Ranking nanobody variants against a bacterial Smr domain

Let us begin with a phenylalanine. It sits on a helix of our target, a bacterial Smr domain-containing protein, with a patch of alanines beside it and a strand nearby. This is the surface our nanobody faces in the model. Every structure here is predicted, and every effect on binding is a computed judgment of that predicted interface, with nothing measured.

The target sequence: MNKYAQTPQATLDLHQHTQHQARAAVRAFLSESEHAGYNLVRIIVGRGIHSKEGPVLGDAVRALLRDADYEFRDAKIGEGAEGAIDVKL

The starting nanobody: QVQLQESGGGLVQPGGSLRLSCAASGFTFSRSAMYWVRQAPEKGLEWVSTIDPSSTEIYYKDSVKGRFTVSRDNAKNTLYLQMNSLKPEDAAQYYCARMSVGPQATLYRGQGTQVTVSS

The predicted pose of the binder on its target:
Amino acid sequence: MNKYAQTPQATLDLHQHTQHQARAAVRAFLSESEHAGYNLVRIIVGRGIHSKEGPVLGDAVRALLRDADYEFRDAKIGEGAEGAIDVKL
Amino acid sequence: QVQLQESGGGLVQPGGSLRLSCAASGFTFSRSAMYWVRQAPEKGLEWVSTIDPSSTEIYYKDSVKGRFTVSRDNAKNTLYLQMNSLKPEDAAQYYCARMSVGPQATLYRGQGTQVTVSS
């Protein structure tokens, strides 16, 4: 298990994003972060109360990261109050 | 310092067209994803469109797909939004924006340009 020991250099908060907005924001965030030379960043997806019409936002972000072949791991914020994904760049 | 200046707003009839422009400076525009967002009275800021640096990943809010076209000219540091078949619900202050990464990623936006659609 690869454990992220260092503090993320940038954080994107996806609360209040629709799935389309979140996908666009994540792509922009990763591109800007890679350009900035960051090595570890965090995407906050919130605690997973699923929507009635589709997959939770976290699942959409993980699918995007897998499709683009990023290394990532789930993380918890505030002693598990918020769901997050750490992405190694 | 980052500056974004929107222009091209105005009054148009329903079904009409407008082309918005955004002049950018103070950052590497050609390497930045860019956004159009809008705000109507008594509403929060609403995402409209995103375009990546190379114009190969372009996204629209569902209600504007097929009517709006985002584009960019990296040589002129300018972002555009062509708005066709305008509807009363499109009336808003329109802003271009870029994502600013740091401890908390945020959208940095300009002063905006007003789009009014009247019957």
């Amino acid at each position: 298990m690869n454990k992220y020991a260092q503090t993320p250099q940038a954080t994107l908060d996806l609360h209040q994003h629709t799935q389309h907005q979140a996908r666009a924001a994540v792509r922009a965030f990763l591109s800007e972060s890679e350009h900035a030379g960051y090595n570890l960043v965090r995407i906050i997806v919130g605690r997973g109360i699923h929507s009635k019409e589709g997959p939770v936002l976290g699942d959409a972000v993980r699918a995007l990261l897998r499709d683009a072949d990023y290394e990532f791991r789930d993380a918890k914020i505030g002693e598990g109050a918020e769901g997050a994904i750490d992405v190694k760049l | 310092q980052v500056q974004l200046q929107e222009s091209g707003g105005g009054l148009v009839q329903p079904g009409g067209s407008l082309r918005l422009s955004c002049a950018a400076s103070g950052f590497t525009f050609s390497r930045s994803a860019m956004y159009w967002v809008r705000q109507a009275p008594e509403k929060g800021l609403e995402w409209v469109s995103t375009i990546d640096p190379s114009s190969t990943e372009i996204y629209y809010k569902d209600s504007v797909k097929g009517r709006f076209t985002v584009s960019r000219d990296n040589a002129k540091n300018t972002l555009y939004l062509q708005m066709n078949s305008l509807k009363p619900e499109d009336a808003a202050q329109y802003y271009c924006a870029r994502m600013s990464v740091g401890p908390q990623a945020t959208l940095y936006r300009g002063q905006g340009t007003q789009v009014t659609v009247s019957s």

Residues are numbered sequentially along each chain, rather than by an antibody convention. At the start, the nanobody's CDR1 and CDR2 lie along the target helix, which runs from His20 to Ala36. CDR3 covers that phenylalanine, Phe29, and reaches the target strand at Thr11. Each trial makes a mutation in the best design so far, which we call the reference.

1. We open with Tyr35Arg in CDR1, where the tyrosine rests against target Ala28. The variant is predicted to bind far more weakly, and we keep the starting design. No reliable pose emerges, but a likely explanation is that an alanine's methyl group offers nothing to compensate a buried positive charge.

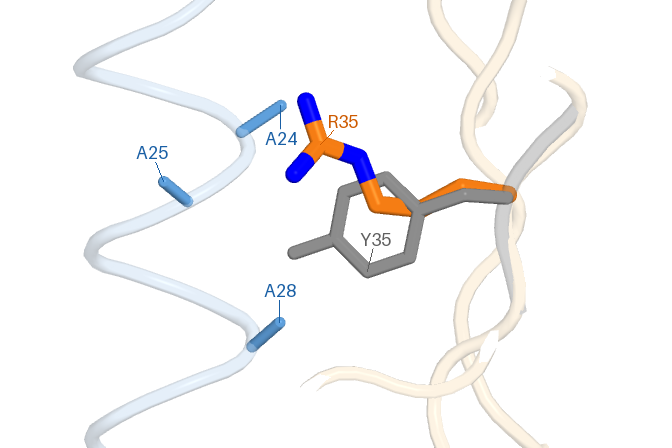
Tyr35Arg is laid onto the reference pose, with the old side chain in gray, the new one in orange, and target Ala24, Ala25 and Ala28 in blue. Each close-up shows one of several predicted models, with close polar atoms joined by dashes; the text follows the consensus of the predictions, so the two can differ.

2. Now to CDR3 and Gly102Phe. This glycine forms a backbone-to-backbone hydrogen bond with target Thr11. The modelled interaction gets weaker, so glycine stays. The variant's placement is uncertain; perhaps the loop needs glycine's conformational freedom to meet the strand.

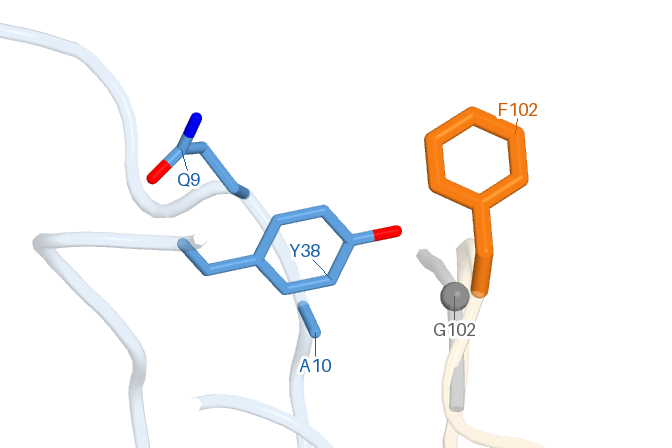
Gly102Phe is shown with target Gln9, Ala10 and Tyr38.

3. Gly102Met puts a flexible, unbranched side chain on the same backbone partner of target Thr11. This is predicted to destabilize the complex too, and the reference holds. Again we have no trustworthy pose. Since both a ring and a pliable chain lose ground, the difficulty may be having a sizeable side chain here at all.

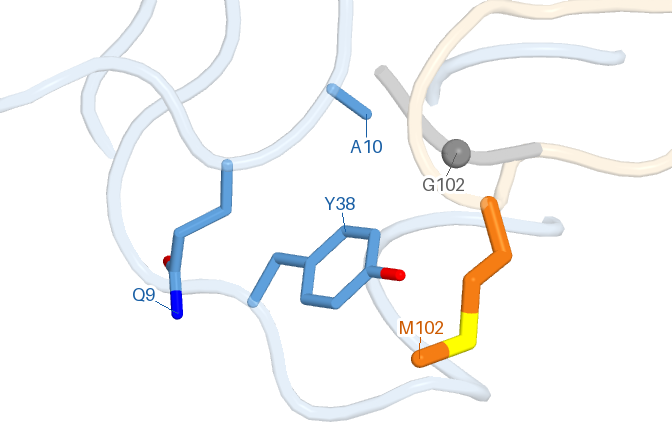
Gly102Met is shown with target Gln9, Ala10 and Tyr38.

4. Back in CDR1, Ala33Lys lengthens a small residue that touches target Ala28. Predicted binding becomes much weaker, and we leave the mutation behind. The model cannot settle on an arrangement, plausibly because lysine brings a charge to a nonpolar patch, close to the target's own positive Arg27.

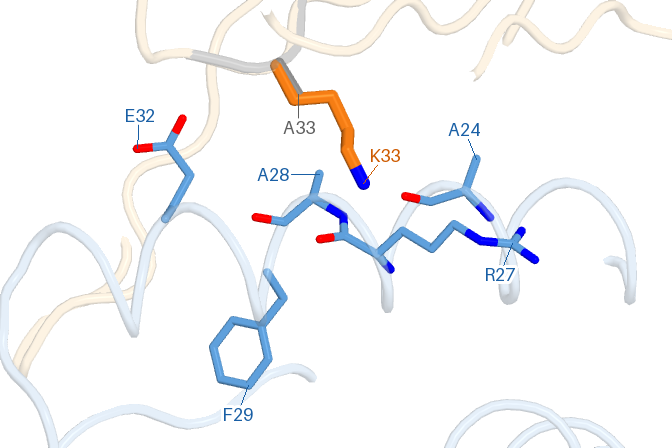
Ala33Lys is laid onto the reference pose beside target Ala24, Arg27, Ala28, Phe29 and Glu32.

5. Consider Val101Phe in CDR3. The valine nestles among target Phe29, Glu32 and Tyr38, so it has aromatic neighbours. With a ring in its place, the modelled interaction gets far weaker, and valine is retained. We cannot read new contacts with any confidence, but the space probably suits a compact side chain and cannot take a large one.

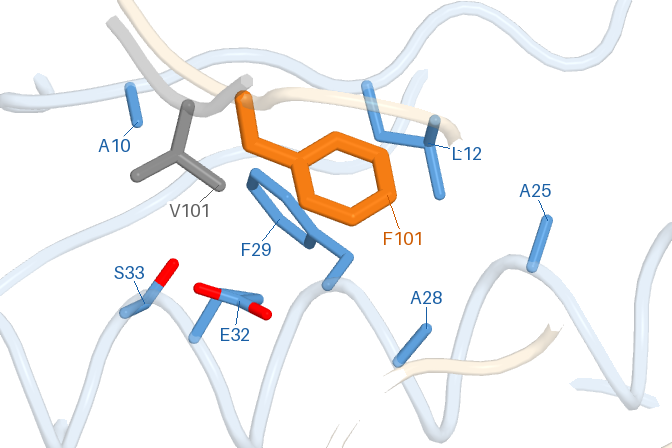
Val101Phe appears among target residues including Leu12, Phe29, Glu32 and Ser33.

6. Arg31Phe replaces a CDR1 arginine that lies against target His35. This variant is predicted to bind more tightly and becomes the reference. The phenylalanine also lies against His35, and elsewhere binder Glu57 comes into contact with target Arg27. Because position 31 keeps the same partner, the benefit may come from removing a long, charged side chain rather than from anything special about the ring.

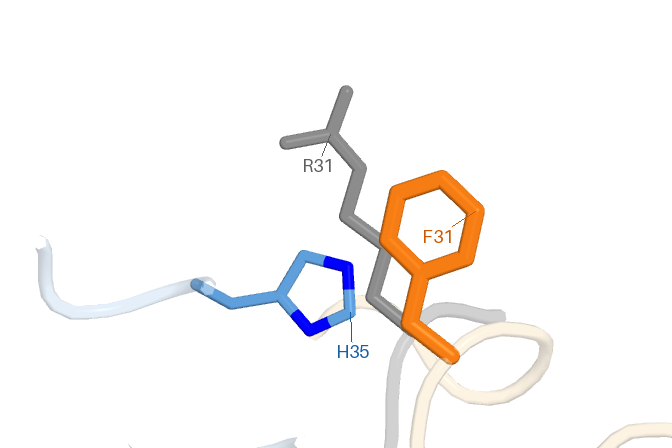
Arg31Phe is shown beside target His35.

7. With Phe31 in place, we try Ala33Phe, again changing the alanine that meets target Ala28. The mutation is predicted to stabilize the complex greatly, and we carry it forward. The ring spreads across target Arg27, Ala28 and Ser31. Meanwhile, the backbone of binder Val101 gains a hydrogen bond to target Tyr38, and binder Glu57 loses its contact with Arg27. The small Ala28 probably leaves room on the helix for a broad, uncharged side chain to cover.

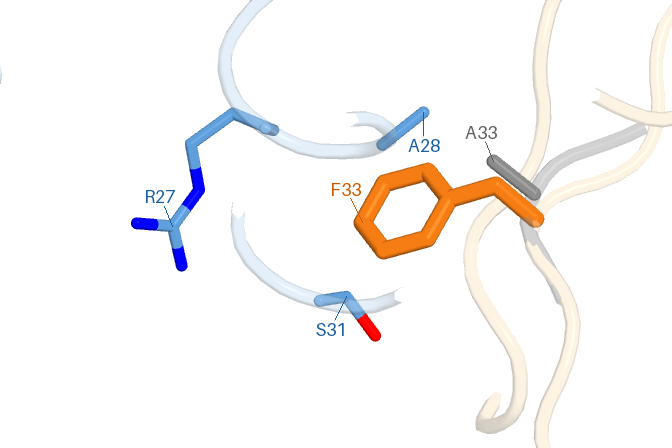
Ala33Phe is shown with target Arg27, Ala28 and Ser31.

8. Phe31Thr trades the ring on target His35 for a small polar side chain. Predicted binding is essentially unchanged, so the reference keeps Phe31. Threonine only grazes target Ser31 and His35. That suggests close packing matters little here, and that the earlier gain owed more to arginine's departure.

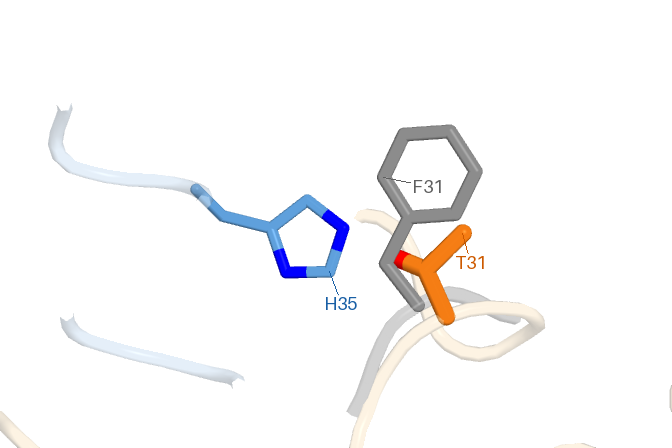
Phe31Thr is shown beside target His35.

9. In CDR3, Met99Ile exchanges one hydrophobic residue for another. The methionine spans target Ala25, Ala28 and Phe29. The modelled interaction gets much weaker, and methionine stays. Of those partners, isoleucine keeps only Ala25. Binder Gly102 and Pro103 gain backbone hydrogen bonds to target Thr11, while binder Trp47 loses target His20 and binder Val101 loses its hydrogen bond to target Tyr38. The shorter, branched side chain apparently lacks the reach this spot requires.

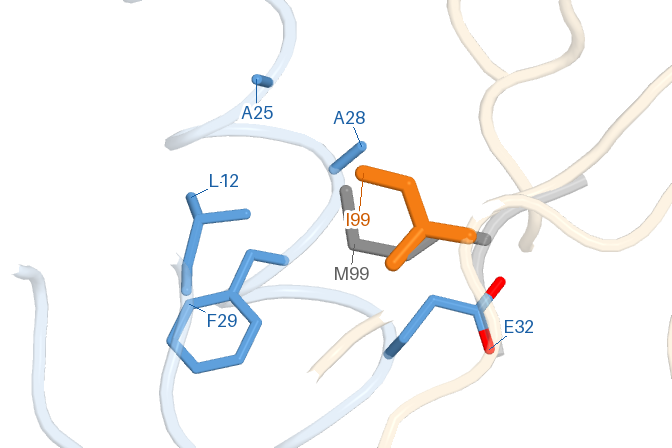
Met99Ile is shown with target Leu12, Ala25, Ala28, Phe29 and Glu32.

10. Thr50Ser removes a methyl group from a CDR2 residue that sits against target Ala24. The variant is predicted to bind more weakly, so we keep threonine. Serine scarcely reaches Ala24. Around it, binder Glu57 picks up target Arg27, and target His20 gains binder Tyr59 but loses binder Trp47. The missing methyl probably supplied useful nonpolar contact with the alanine.

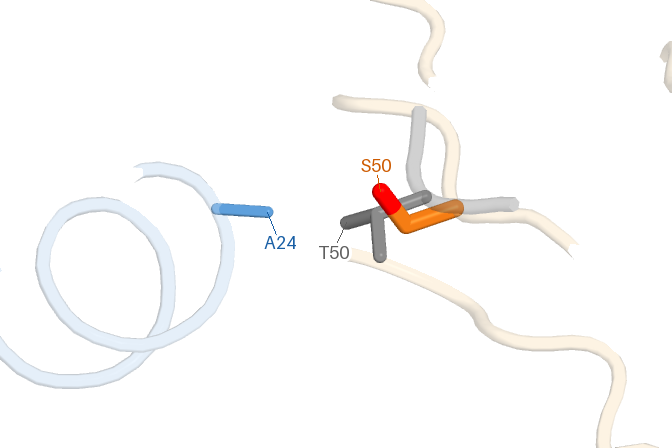
Thr50Ser is shown beside target Ala24.

11. Staying in CDR2, we make Tyr59Met. In the reference, this tyrosine also leans on target Ala24. The mutation is predicted to destabilize the complex and is set aside. Methionine still touches Ala24, so the contacts do not explain the difference.

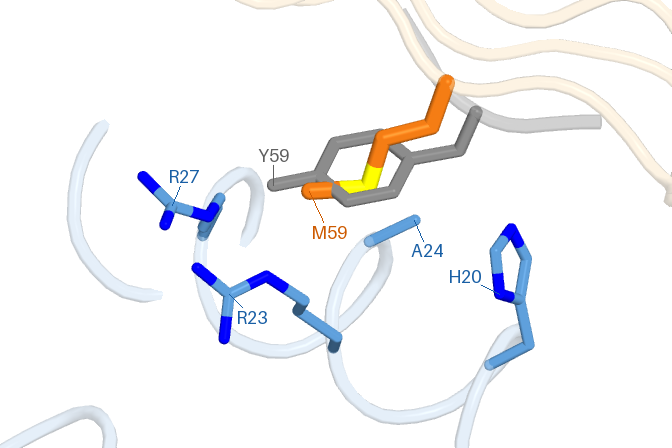
Tyr59Met is shown with target His20, Arg23, Ala24 and Arg27.

12. What about an acid near the target's arginine? Phe33Glu replaces the CDR1 ring covering target Arg27, Ala28 and Ser31. Computed binding is far weaker, and Phe33 remains. There is no dependable pose to inspect. With lysine and glutamate both faring badly, the likely problem is burying a charge of either sign over Ala28.

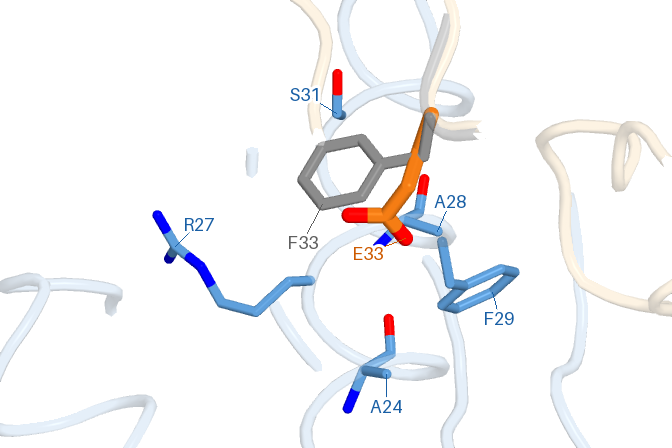
Phe33Glu is laid onto the reference pose beside target Ala24, Arg27, Ala28, Phe29 and Ser31.

13. Ser100Ile changes a CDR3 serine that has no consistent contact with the target. The modelled interaction gets stronger, and Ile100 joins Phe31 and Phe33 in the reference. Isoleucine has no regular target partner either. Nearby, the backbone pairing with target Thr11 shifts from binder Pro103 to Gly102, and binder Val101 loses its hydrogen bond to target Tyr38. A branched residue might favor a useful loop shape, though the contacts alone do not account for the gain.

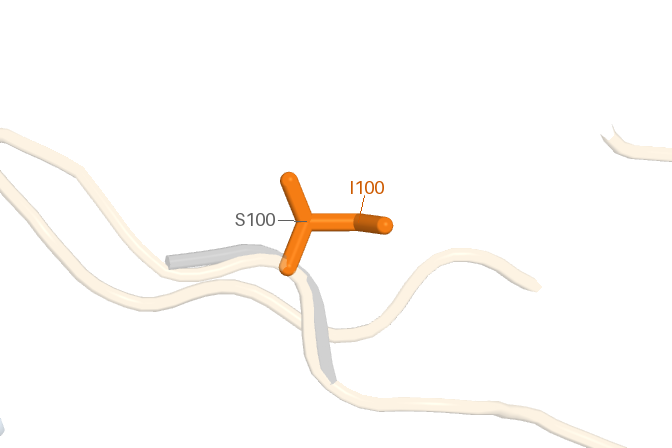
Ser100Ile is shown with no target residue close enough to be drawn.

14. Phe33Ala restores the starting residue in this new background, removing the ring from target Arg27, Ala28 and Ser31. The result is predicted to bind more weakly, so the reference stands. Alanine reaches only Ala28. Binder Ser32 gains a hydrogen bond to target Glu32, but that seems too little to repay the lost coverage.

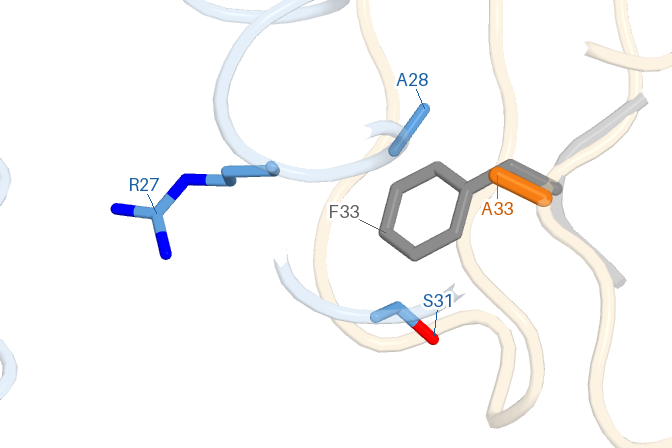
Phe33Ala is shown with target Arg27, Ala28 and Ser31.

15. Val101Asn puts a polar residue of similar size where the CDR3 valine meets target Phe29, Glu32 and Tyr38. The prediction is a sharply destabilized complex, and we keep valine. The model gives no firm placement. Taken with the phenylalanine result, this suggests the position needs to be both compact and nonpolar.

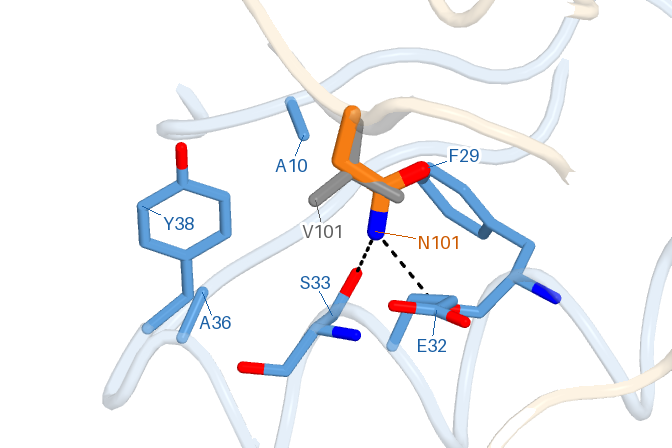
Val101Asn appears among target residues including Phe29, Glu32, Ala36 and Tyr38.

16. Phe33Ile offers an aliphatic side chain in place of the CDR1 ring on target Arg27, Ala28 and Ser31. The modelled interaction gets weaker, leaving the reference unchanged. Isoleucine holds Arg27 and Ala28 but misses Ser31, while binder Tyr59 gains contact with Arg27. Hydrophobicity appears to be only part of the requirement, with the ring's breadth supplying the rest.

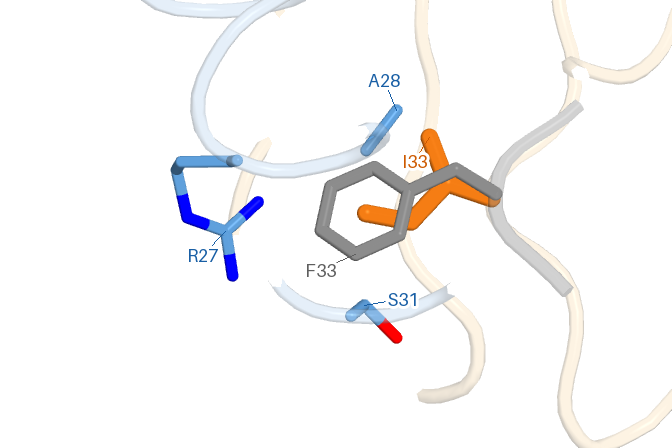
Phe33Ile is shown with target Arg27, Ala28 and Ser31.

17. Met99Glu brings an acid of roughly similar length to the CDR3 position touching target Ala25, Ala28 and Phe29. The variant is predicted to bind far more weakly, and methionine is retained. Its pose is unresolved, but stripping water from a carboxylate against such nonpolar neighbours would probably be costly.

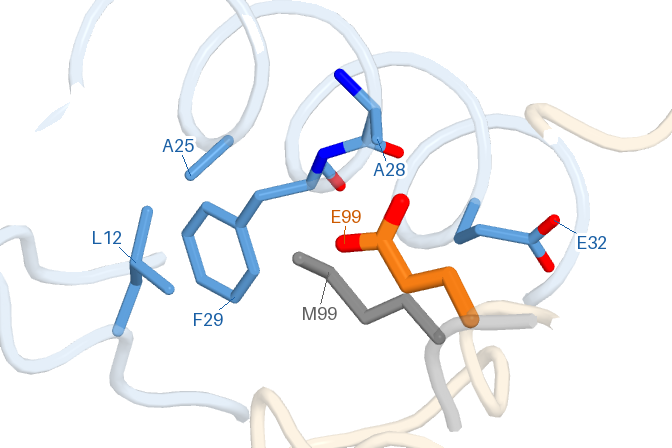
Met99Glu is laid onto the reference pose beside target Leu12, Ala25, Ala28, Phe29 and Glu32.

The highest-ranked design of the series is therefore Arg31Phe/Ala33Phe/Ser100Ile. It is predicted to bind much more tightly than the start, and its interface is modelled with confidence.

Its sequence: QVQLQESGGGLVQPGGSLRLSCAASGFTFSFSFMYWVRQAPEKGLEWVSTIDPSSTEIYYKDSVKGRFTVSRDNAKNTLYLQMNSLKPEDAAQYYCARMIVGPQATLYRGQGTQVTVSS

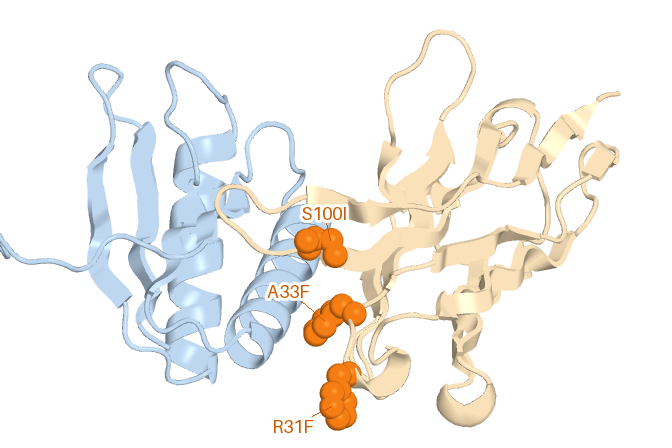
The whole final complex is shown with the target in pale blue, the binder in pale orange, and the side chains changed by Arg31Phe/Ala33Phe/Ser100Ile as orange spheres.

So what does this target want from a binder? The predictions favor well-fitted, uncharged side chains over the alanine-rich face of its helix. That means a broad ring at binder position 33, with Tyr35 alongside, covering target Ala28. Over target Ala24, they prefer threonine to serine at binder position 50 and tyrosine to methionine at 59. Around target Phe29, they favor a long, flexible hydrophobic residue at binder position 99 and a compact one at 101.

At the strand, binder Gly102 and Ala105 pair their backbones with target Thr11, and glycine is preferred to either larger residue tried at 102. Isoleucine is favored over serine at binder position 100, perhaps indirectly, while position 31 does about equally well with phenylalanine or threonine. The final model also has salt bridges from binder Glu57 to target Arg27 and from binder Arg98 to target Glu32, although no trial tests them directly.

What the predictions disfavor most in the binder is a charge at 33, 35 or 99, a shorter branched side chain at 99, and a bulky or polar one at 101.